Shaping a minibinder against a Planctomycetia DUF2490 domain-containing protein

We start with a helical minibinder of 68 residues, sitting against the strands and loops of its target, a DUF2490 domain-containing protein from Planctomycetia. Every structure and binding outcome here is a computational prediction, and none comes from an experiment.

The target sequence: MGRIPALFWLLISFILMPWANRACAQAVDDAGLWNAMLTQGNFEAFGLEDTKLKWWFDGHLRYLDDAGGFNQSIVRPGIGWTLNERSTVWAGYGWIRTSALSGLEFDEHRIWQQWTWSKNLEDWKLGLRSRFEQRFVETGDDLGLRFRQFFRATHKLPSVPKMTLVGWNEIFYNLNHTDWGAQGGFNQNRVFAGLGYKPSPECHWRVEIGYLNQVIEIPSGRDRSHHILSLNFFRSP

The starting binder: SDEDEYLKAAAKLGLSPEDAEYFLFLVRMASKYPEARALAEEVVKNASEESLEKLEDYIETVIIGIQD

The binder's fourth helix supplies most of the interface. Its Glu56 and Glu60 pair with target Arg222, Ile66 rests against target Phe106 and Trp180, and the chain ends with Asp68 among the target's arginines. Alongside, the second helix and the following loop present Tyr22, Phe25, Met29, Lys32 and Tyr33, mainly to target loops. Each round alters the best design so far, which we call the reference.

1. We begin with Asp68→Met. The aspartate forms salt bridges with target Arg62, Arg76, Arg110 and Arg190. The variant is predicted to bind better and becomes the reference. Methionine lies against target Trp34, Asn71 and Gln214, while its backbone hydrogen-bonds to Arg190. Stripping water from a charge is costly, so a flexible nonpolar side chain may gain more here than the salt bridges do.

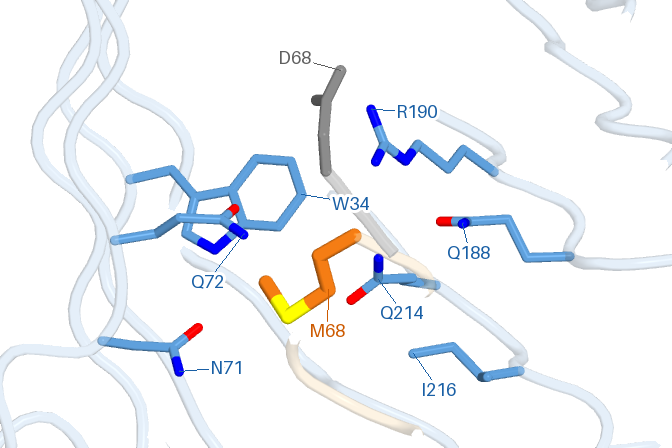
Asp68→Met, with the old side chain in gray, the new one in orange, and target residues including Trp34, Arg190 and Gln214 in blue. In every panel, a dashed line is a polar contact in that particular model; the description keeps to bonds found in a majority of the models.

2. Next comes Gly65→Ala, in the fourth helix, where the glycine backbone hydrogen-bonds to target Gln72. The design ranks about the same, so the reference stands. Alanine keeps that bond and adds contact with target Phe70, Thr98 and Phe106. There seems to be room for a methyl group, though it brings no evident benefit alone.

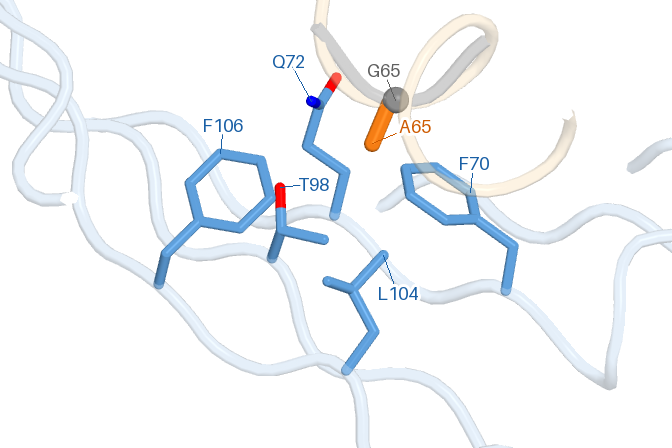
Gly65→Ala beside target Phe70, Gln72, Thr98 and Phe106.

3. This round combines Tyr22→Gln + Lys32→Tyr + Val62→Leu. Tyr22 rests on target Pro219 and Ser220, Lys32 pairs with target Asp179, and Val62 touches target Leu104. The combination ranks far worse and is dropped. The binder cannot be placed reliably, so we have no new contacts to interpret. Losing a ring contact and a salt bridge together could be responsible, but we cannot single out a substitution.

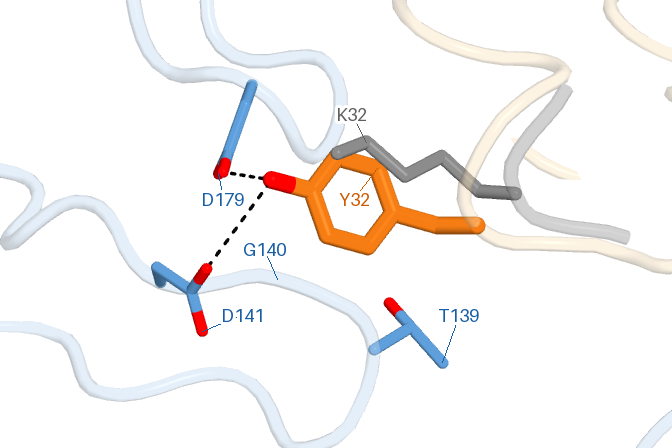
Lys32→Tyr with target Thr139, Asp141 and Asp179.

4. Now consider Ile64→Tyr, at a fourth-helix position that leans on target Arg224. This is predicted to impair binding, and isoleucine stays. Tyrosine actually reaches more of the target, adding Leu64, Leu101, Ile216 and His226, so the contacts do not explain the loss. Perhaps the large, polar-tipped ring fits only with some strain.

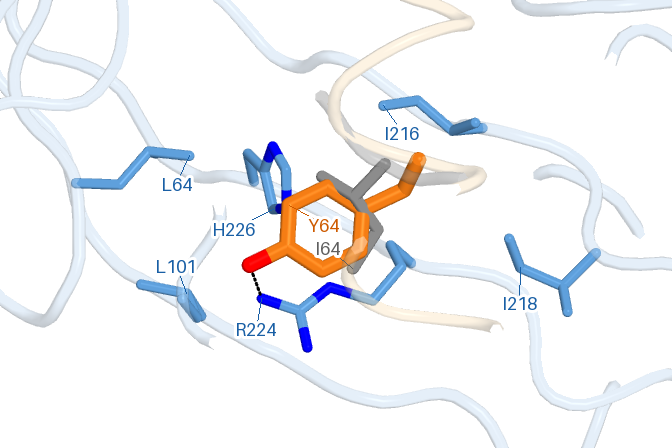
Ile64→Tyr among target Leu64, Leu101, Ile216, Arg224 and His226.

5. Here we have Phe25→Met + Tyr58→Phe + Met68→Trp. Phe25 grazes target Gln183 and Pro219, Tyr58 meets target Ser102, and Met68 lies against target Trp34, Asn71 and Gln214. The result is expected to be a weaker binder and is set aside. Met25 touches target Asp179, Phe58 hardly reaches Ser102, and Trp68 shifts to target Arg62, Leu64 and Gln72. Tryptophan may be too bulky for the methionine's site, although the other substitutions could share the blame.

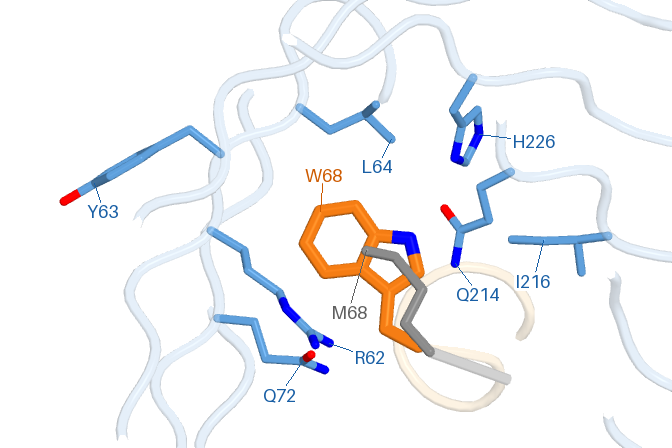
Met68→Trp near target Arg62, Leu64 and Gln72.

6. Glu60→Arg reverses a charge on the fourth helix. The glutamate touches target Ile218, hydrogen-bonds to Ser220 and pairs with Arg222. The predicted effect is negative, and we keep glutamate. Arginine retains only the Ile218 contact, and the binder's Glu56 also loses its bridge to Arg222. The likely lesson is that this spot suits an acid, which can engage both the serine and the arginine.

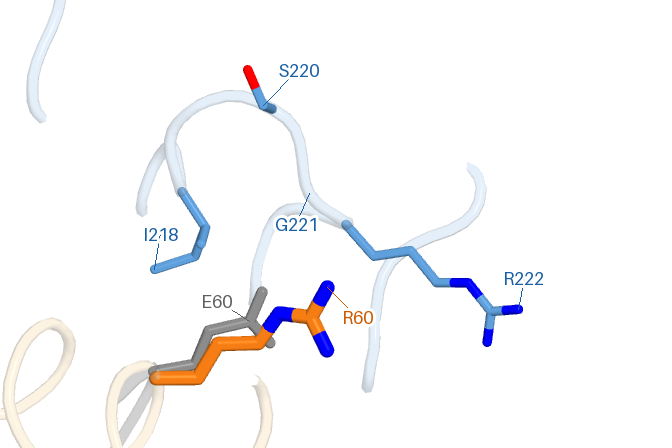
Glu60→Arg facing target Ile218, Ser220 and Arg222.

7. We move to the second helix for Met29→Gln, where methionine lies against target Trp180 and Gly181. The variant is predicted to bind worse and is not kept. Glutamine only skims that loop, and elsewhere the binder's Glu56 loses its salt bridge. Since the two side chains are similar in length, the polar amide is probably a poorer match for this surface.

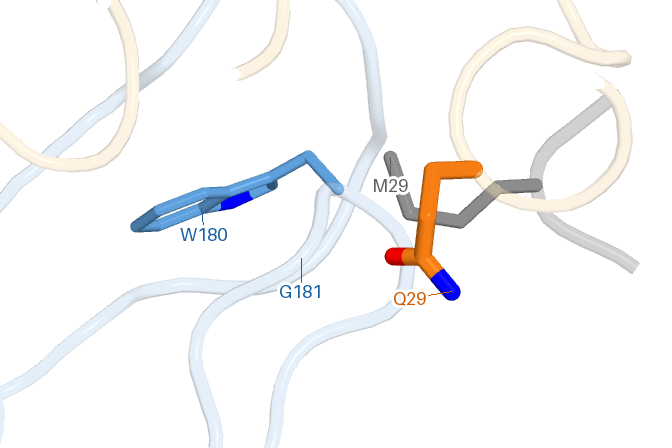
Met29→Gln next to target Trp180 and Gly181.

8. Back on the fourth helix, we take Asp57→Phe + Gly65→Asp + Ile66→Gln. Asp57 pairs with target Arg222, and the Gly65 backbone bonds to target Gln72. Ile66 contacts target Phe106 and Trp180, with a backbone bond to Arg135. This design ranks worse, leaving the reference in place. Its position on the target is uncertain. Polar groups beside the target's aromatic rings are a plausible cause, as is the removal of the acid at 57.

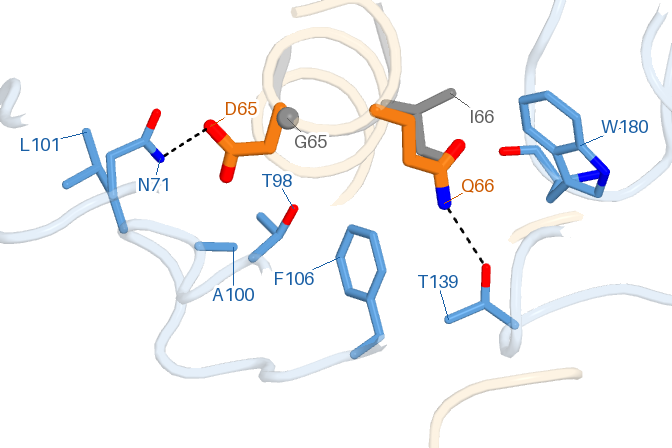
Ile66→Gln and Gly65→Asp with target Thr98, Phe106 and Trp180.

9. Tyr33→Asn changes a loop residue that touches target Leu104 and Thr139 and hydrogen-bonds to the latter. Predicted binding is essentially unchanged, and tyrosine stays. Asparagine makes only glancing contact with Leu104, while the binder's Lys32 gains a salt bridge to target Asp141. That new pairing may offset the loss of the ring.

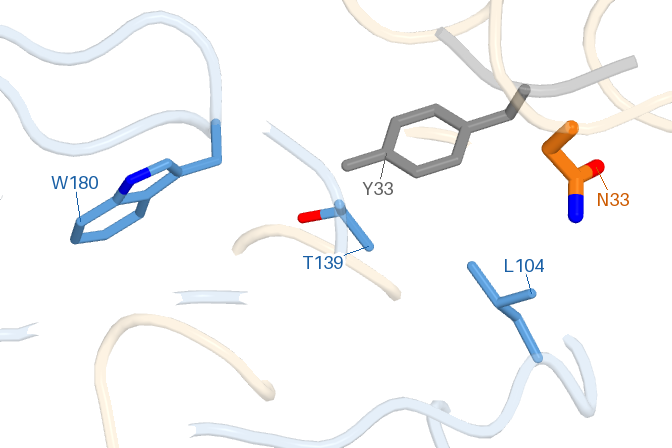
Tyr33→Asn near target Leu104, Thr139 and Trp180.

10. We turn to Lys32→His + Thr61→Met + Gly65→Ala. Lys32 pairs with target Asp179, Thr61 touches target Leu101 and hydrogen-bonds to Ser102, and the Gly65 backbone bonds to target Gln72. Together they are predicted to improve binding, and all three enter the reference. His32 stays against Asp179 and bonds to the backbone of target Thr139. Met61 meets target Ser102 and Leu104, and Ala65 meets target Phe70 and Phe106. The binder's Tyr33 also gains a bond to the backbone of target Trp180. Better loop anchoring and closer nonpolar packing may both contribute.

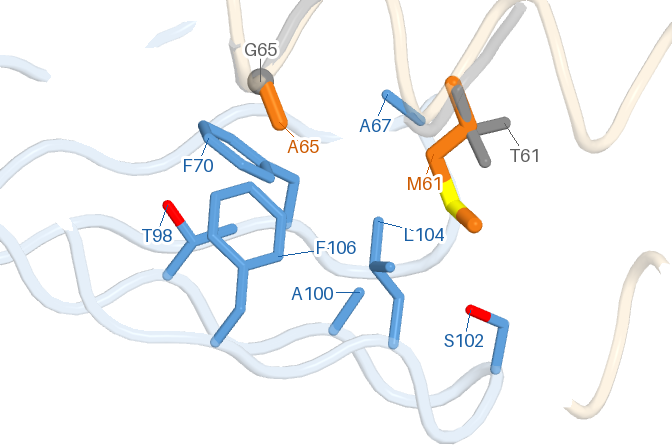
Gly65→Ala and Thr61→Met with target Phe70, Ser102, Leu104 and Phe106.

11. Met61→Thr undoes one of those substitutions, removing the methionine that lies along target Ser102 and Leu104. The predicted effect is neutral, and the reference keeps methionine. Threonine scarcely reaches Leu104, so the methionine's contacts appear dispensable. The previous gain probably comes from His32, alone or with Ala65, though we have not seen histidine by itself.

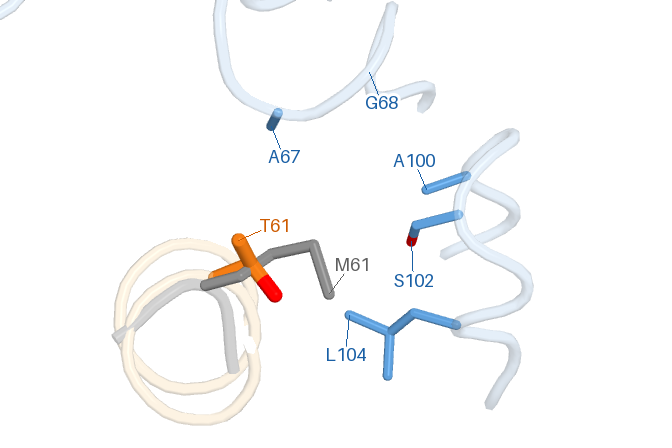
Met61→Thr beside target Ser102 and Leu104.

12. Now take Phe25→Asn + Tyr33→Leu + Ile64→Tyr. Phe25 contacts target Gln183 and Pro219, Tyr33 touches target Leu104 and bonds to Thr139 and Trp180, and Ile64 leans on target Arg224. The variant is expected to be a much weaker binder and is discarded. No dependable arrangement of the complex emerges. Tyr64 is already unfavorable in round 4, and removing the rings at 25 and 33 may compound that.

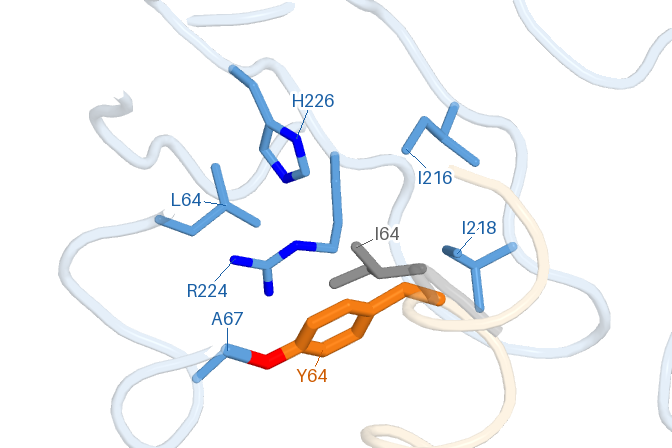
Ile64→Tyr with target Ile216, Ile218, Arg224 and His226.

13. Tyr33→Lys comes alone, replacing the ring that touches target Leu104 and links Thr139 with the Trp180 backbone. It is predicted to bind far worse, so tyrosine remains. Lysine bonds instead to the backbone of target Glu105. The binder's His32 loses its bond to Thr139, and Tyr22 and Phe25 lose contacts, although others form elsewhere. Recall that asparagine is tolerated in round 9, so ring loss alone is an incomplete explanation. The positive charge may be disruptive, or tyrosine may matter more once histidine is its neighbor.

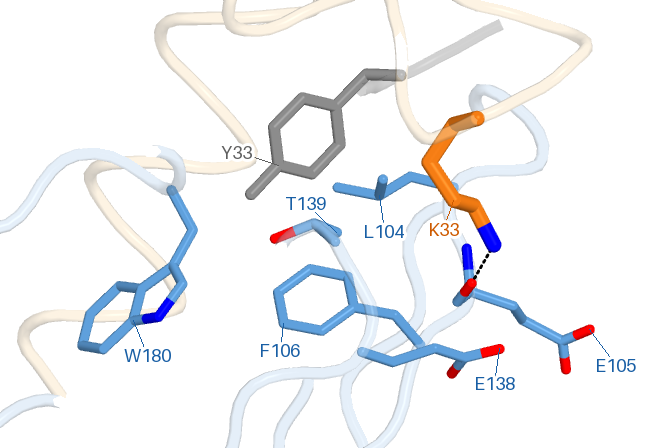
Tyr33→Lys among target Leu104, Glu105, Thr139 and Trp180.

14. Gln67→Ser sits at the end of the fourth helix. Glutamine hydrogen-bonds to target Asn187, touches Ile216, and bonds through its backbone to Arg146 and Gln188. The design ranks better, and serine joins the reference. Serine preserves these interactions except the Arg146 bond, so no added contact accounts for the gain. A shorter side chain may do the same job while giving up less freedom of motion.

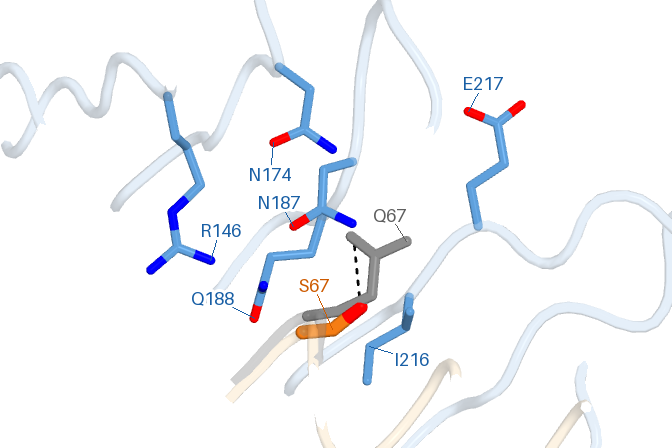
Gln67→Ser near target Arg146, Asn187, Gln188 and Ile216.

15. With Met61→Phe, we revisit the methionine beside target Ser102 and Leu104. The variant ranks level with the reference and is not adopted. The ring reaches target Ala67, Phe70 and Ala100 as well as Leu104. Threonine, methionine and phenylalanine all fare alike, which suggests that packing here contributes little on balance.

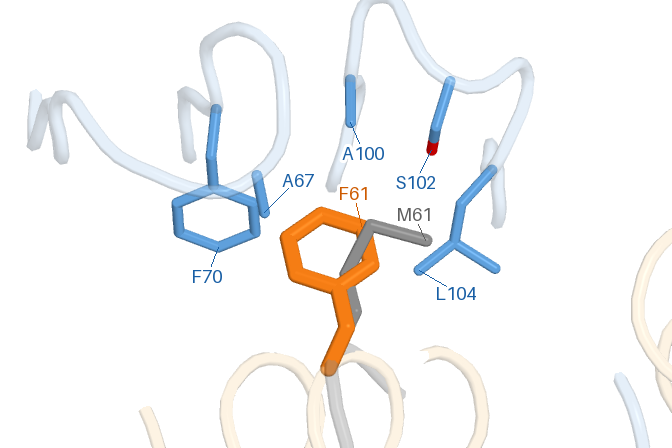
Met61→Phe with target Ala67, Phe70, Ala100 and Leu104.

16. This round brings Phe25→Met + Met29→Ile + Met68→Gln. In the reference, Phe25 touches target Gln183 and Pro219, Met29 touches target Gly181, and Met68 meets target Trp34, Leu64 and Gln72. The predicted effect is positive, and all three are carried forward. Met25 keeps the Pro219 contact, and Ile29 stays on Gly181. Gln68 lies against Gln72, hydrogen-bonds to target Gln214, and bonds through its backbone to target Arg110 and Arg146. The binder's Asp57 also picks up a bridge to target Arg222. A neutral amide plausibly suits the polar surroundings of position 68, but we cannot separate its contribution from the others.

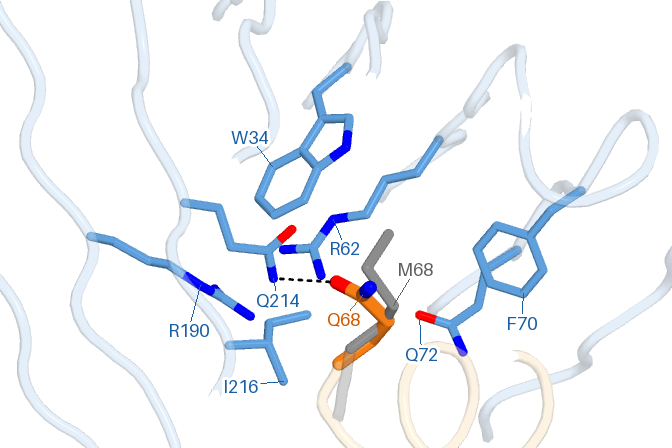
Met68→Gln among target Trp34, Gln72, Arg190 and Gln214.

17. Next is Glu56→Arg + Ile63→Leu + Ile66→Val. Glu56 pairs with target Arg222, Ile63 rests on target Ile218 and Pro219, and Ile66 contacts target Phe106, Trp180, Gly181 and Ala182. The design is predicted to bind about as well, and the reference holds. Arg56 sits near the like charge of Arg222, Leu63 adds contact with Gly181, and Val66 gives up Ala182. The conservative swaps seem to preserve the packing, and unless they mask a penalty, the charge at 56 matters less than the one at 60.

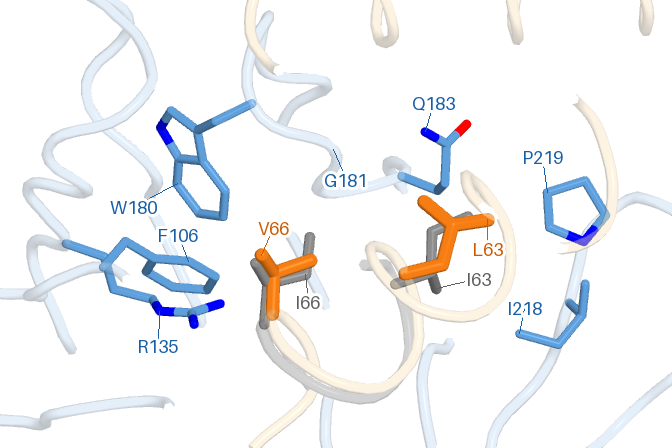
Ile66→Val and Ile63→Leu with target Phe106, Trp180, Ile218 and Pro219.

The best design overall is the reference from round 16, carrying Phe25→Met + Met29→Ile + Lys32→His + Thr61→Met + Gly65→Ala + Gln67→Ser + Asp68→Gln. It ranks far better than the start, and its interface is predicted with confidence.

Its sequence: SDEDEYLKAAAKLGLSPEDAEYFLMLVRIASHYPEARALAEEVVKNASEESLEKLEDYIEMVIIAISQ

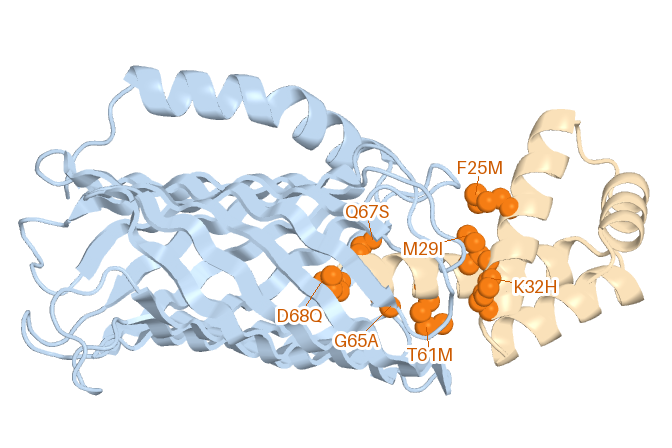
The final complex, with the target in pale blue, the binder in pale orange, and the side chains that differ from the start as orange spheres.

So what does this target want? Along the binder's fourth helix, the predictions favor an acid at 60, facing target Ser220 and Arg222, and aliphatic side chains at 63, 64 and 66, with 66 set against target Phe106 and Trp180. They favor a small residue at 65, a short polar one at 67, and a flexible, uncharged one at 68, in a stretch where the binder's backbone supplies much of the hydrogen bonding. Position 61 is permissive, and 56 may be too.

On the second helix and its loop, the best-ranked designs have a nonpolar residue at 29, against target Gly181, and histidine and tyrosine at 32 and 33, spanning the target loops around Thr139 and Trp180. The predictions argue against lysine at 33 in particular, and also against arginine at 60, glutamine at 29 and tyrosine at 64. Polar side chains at 65 and 66, tryptophan at 68 and the loss of Tyr22 deserve caution as well, though that evidence comes only from combined substitutions.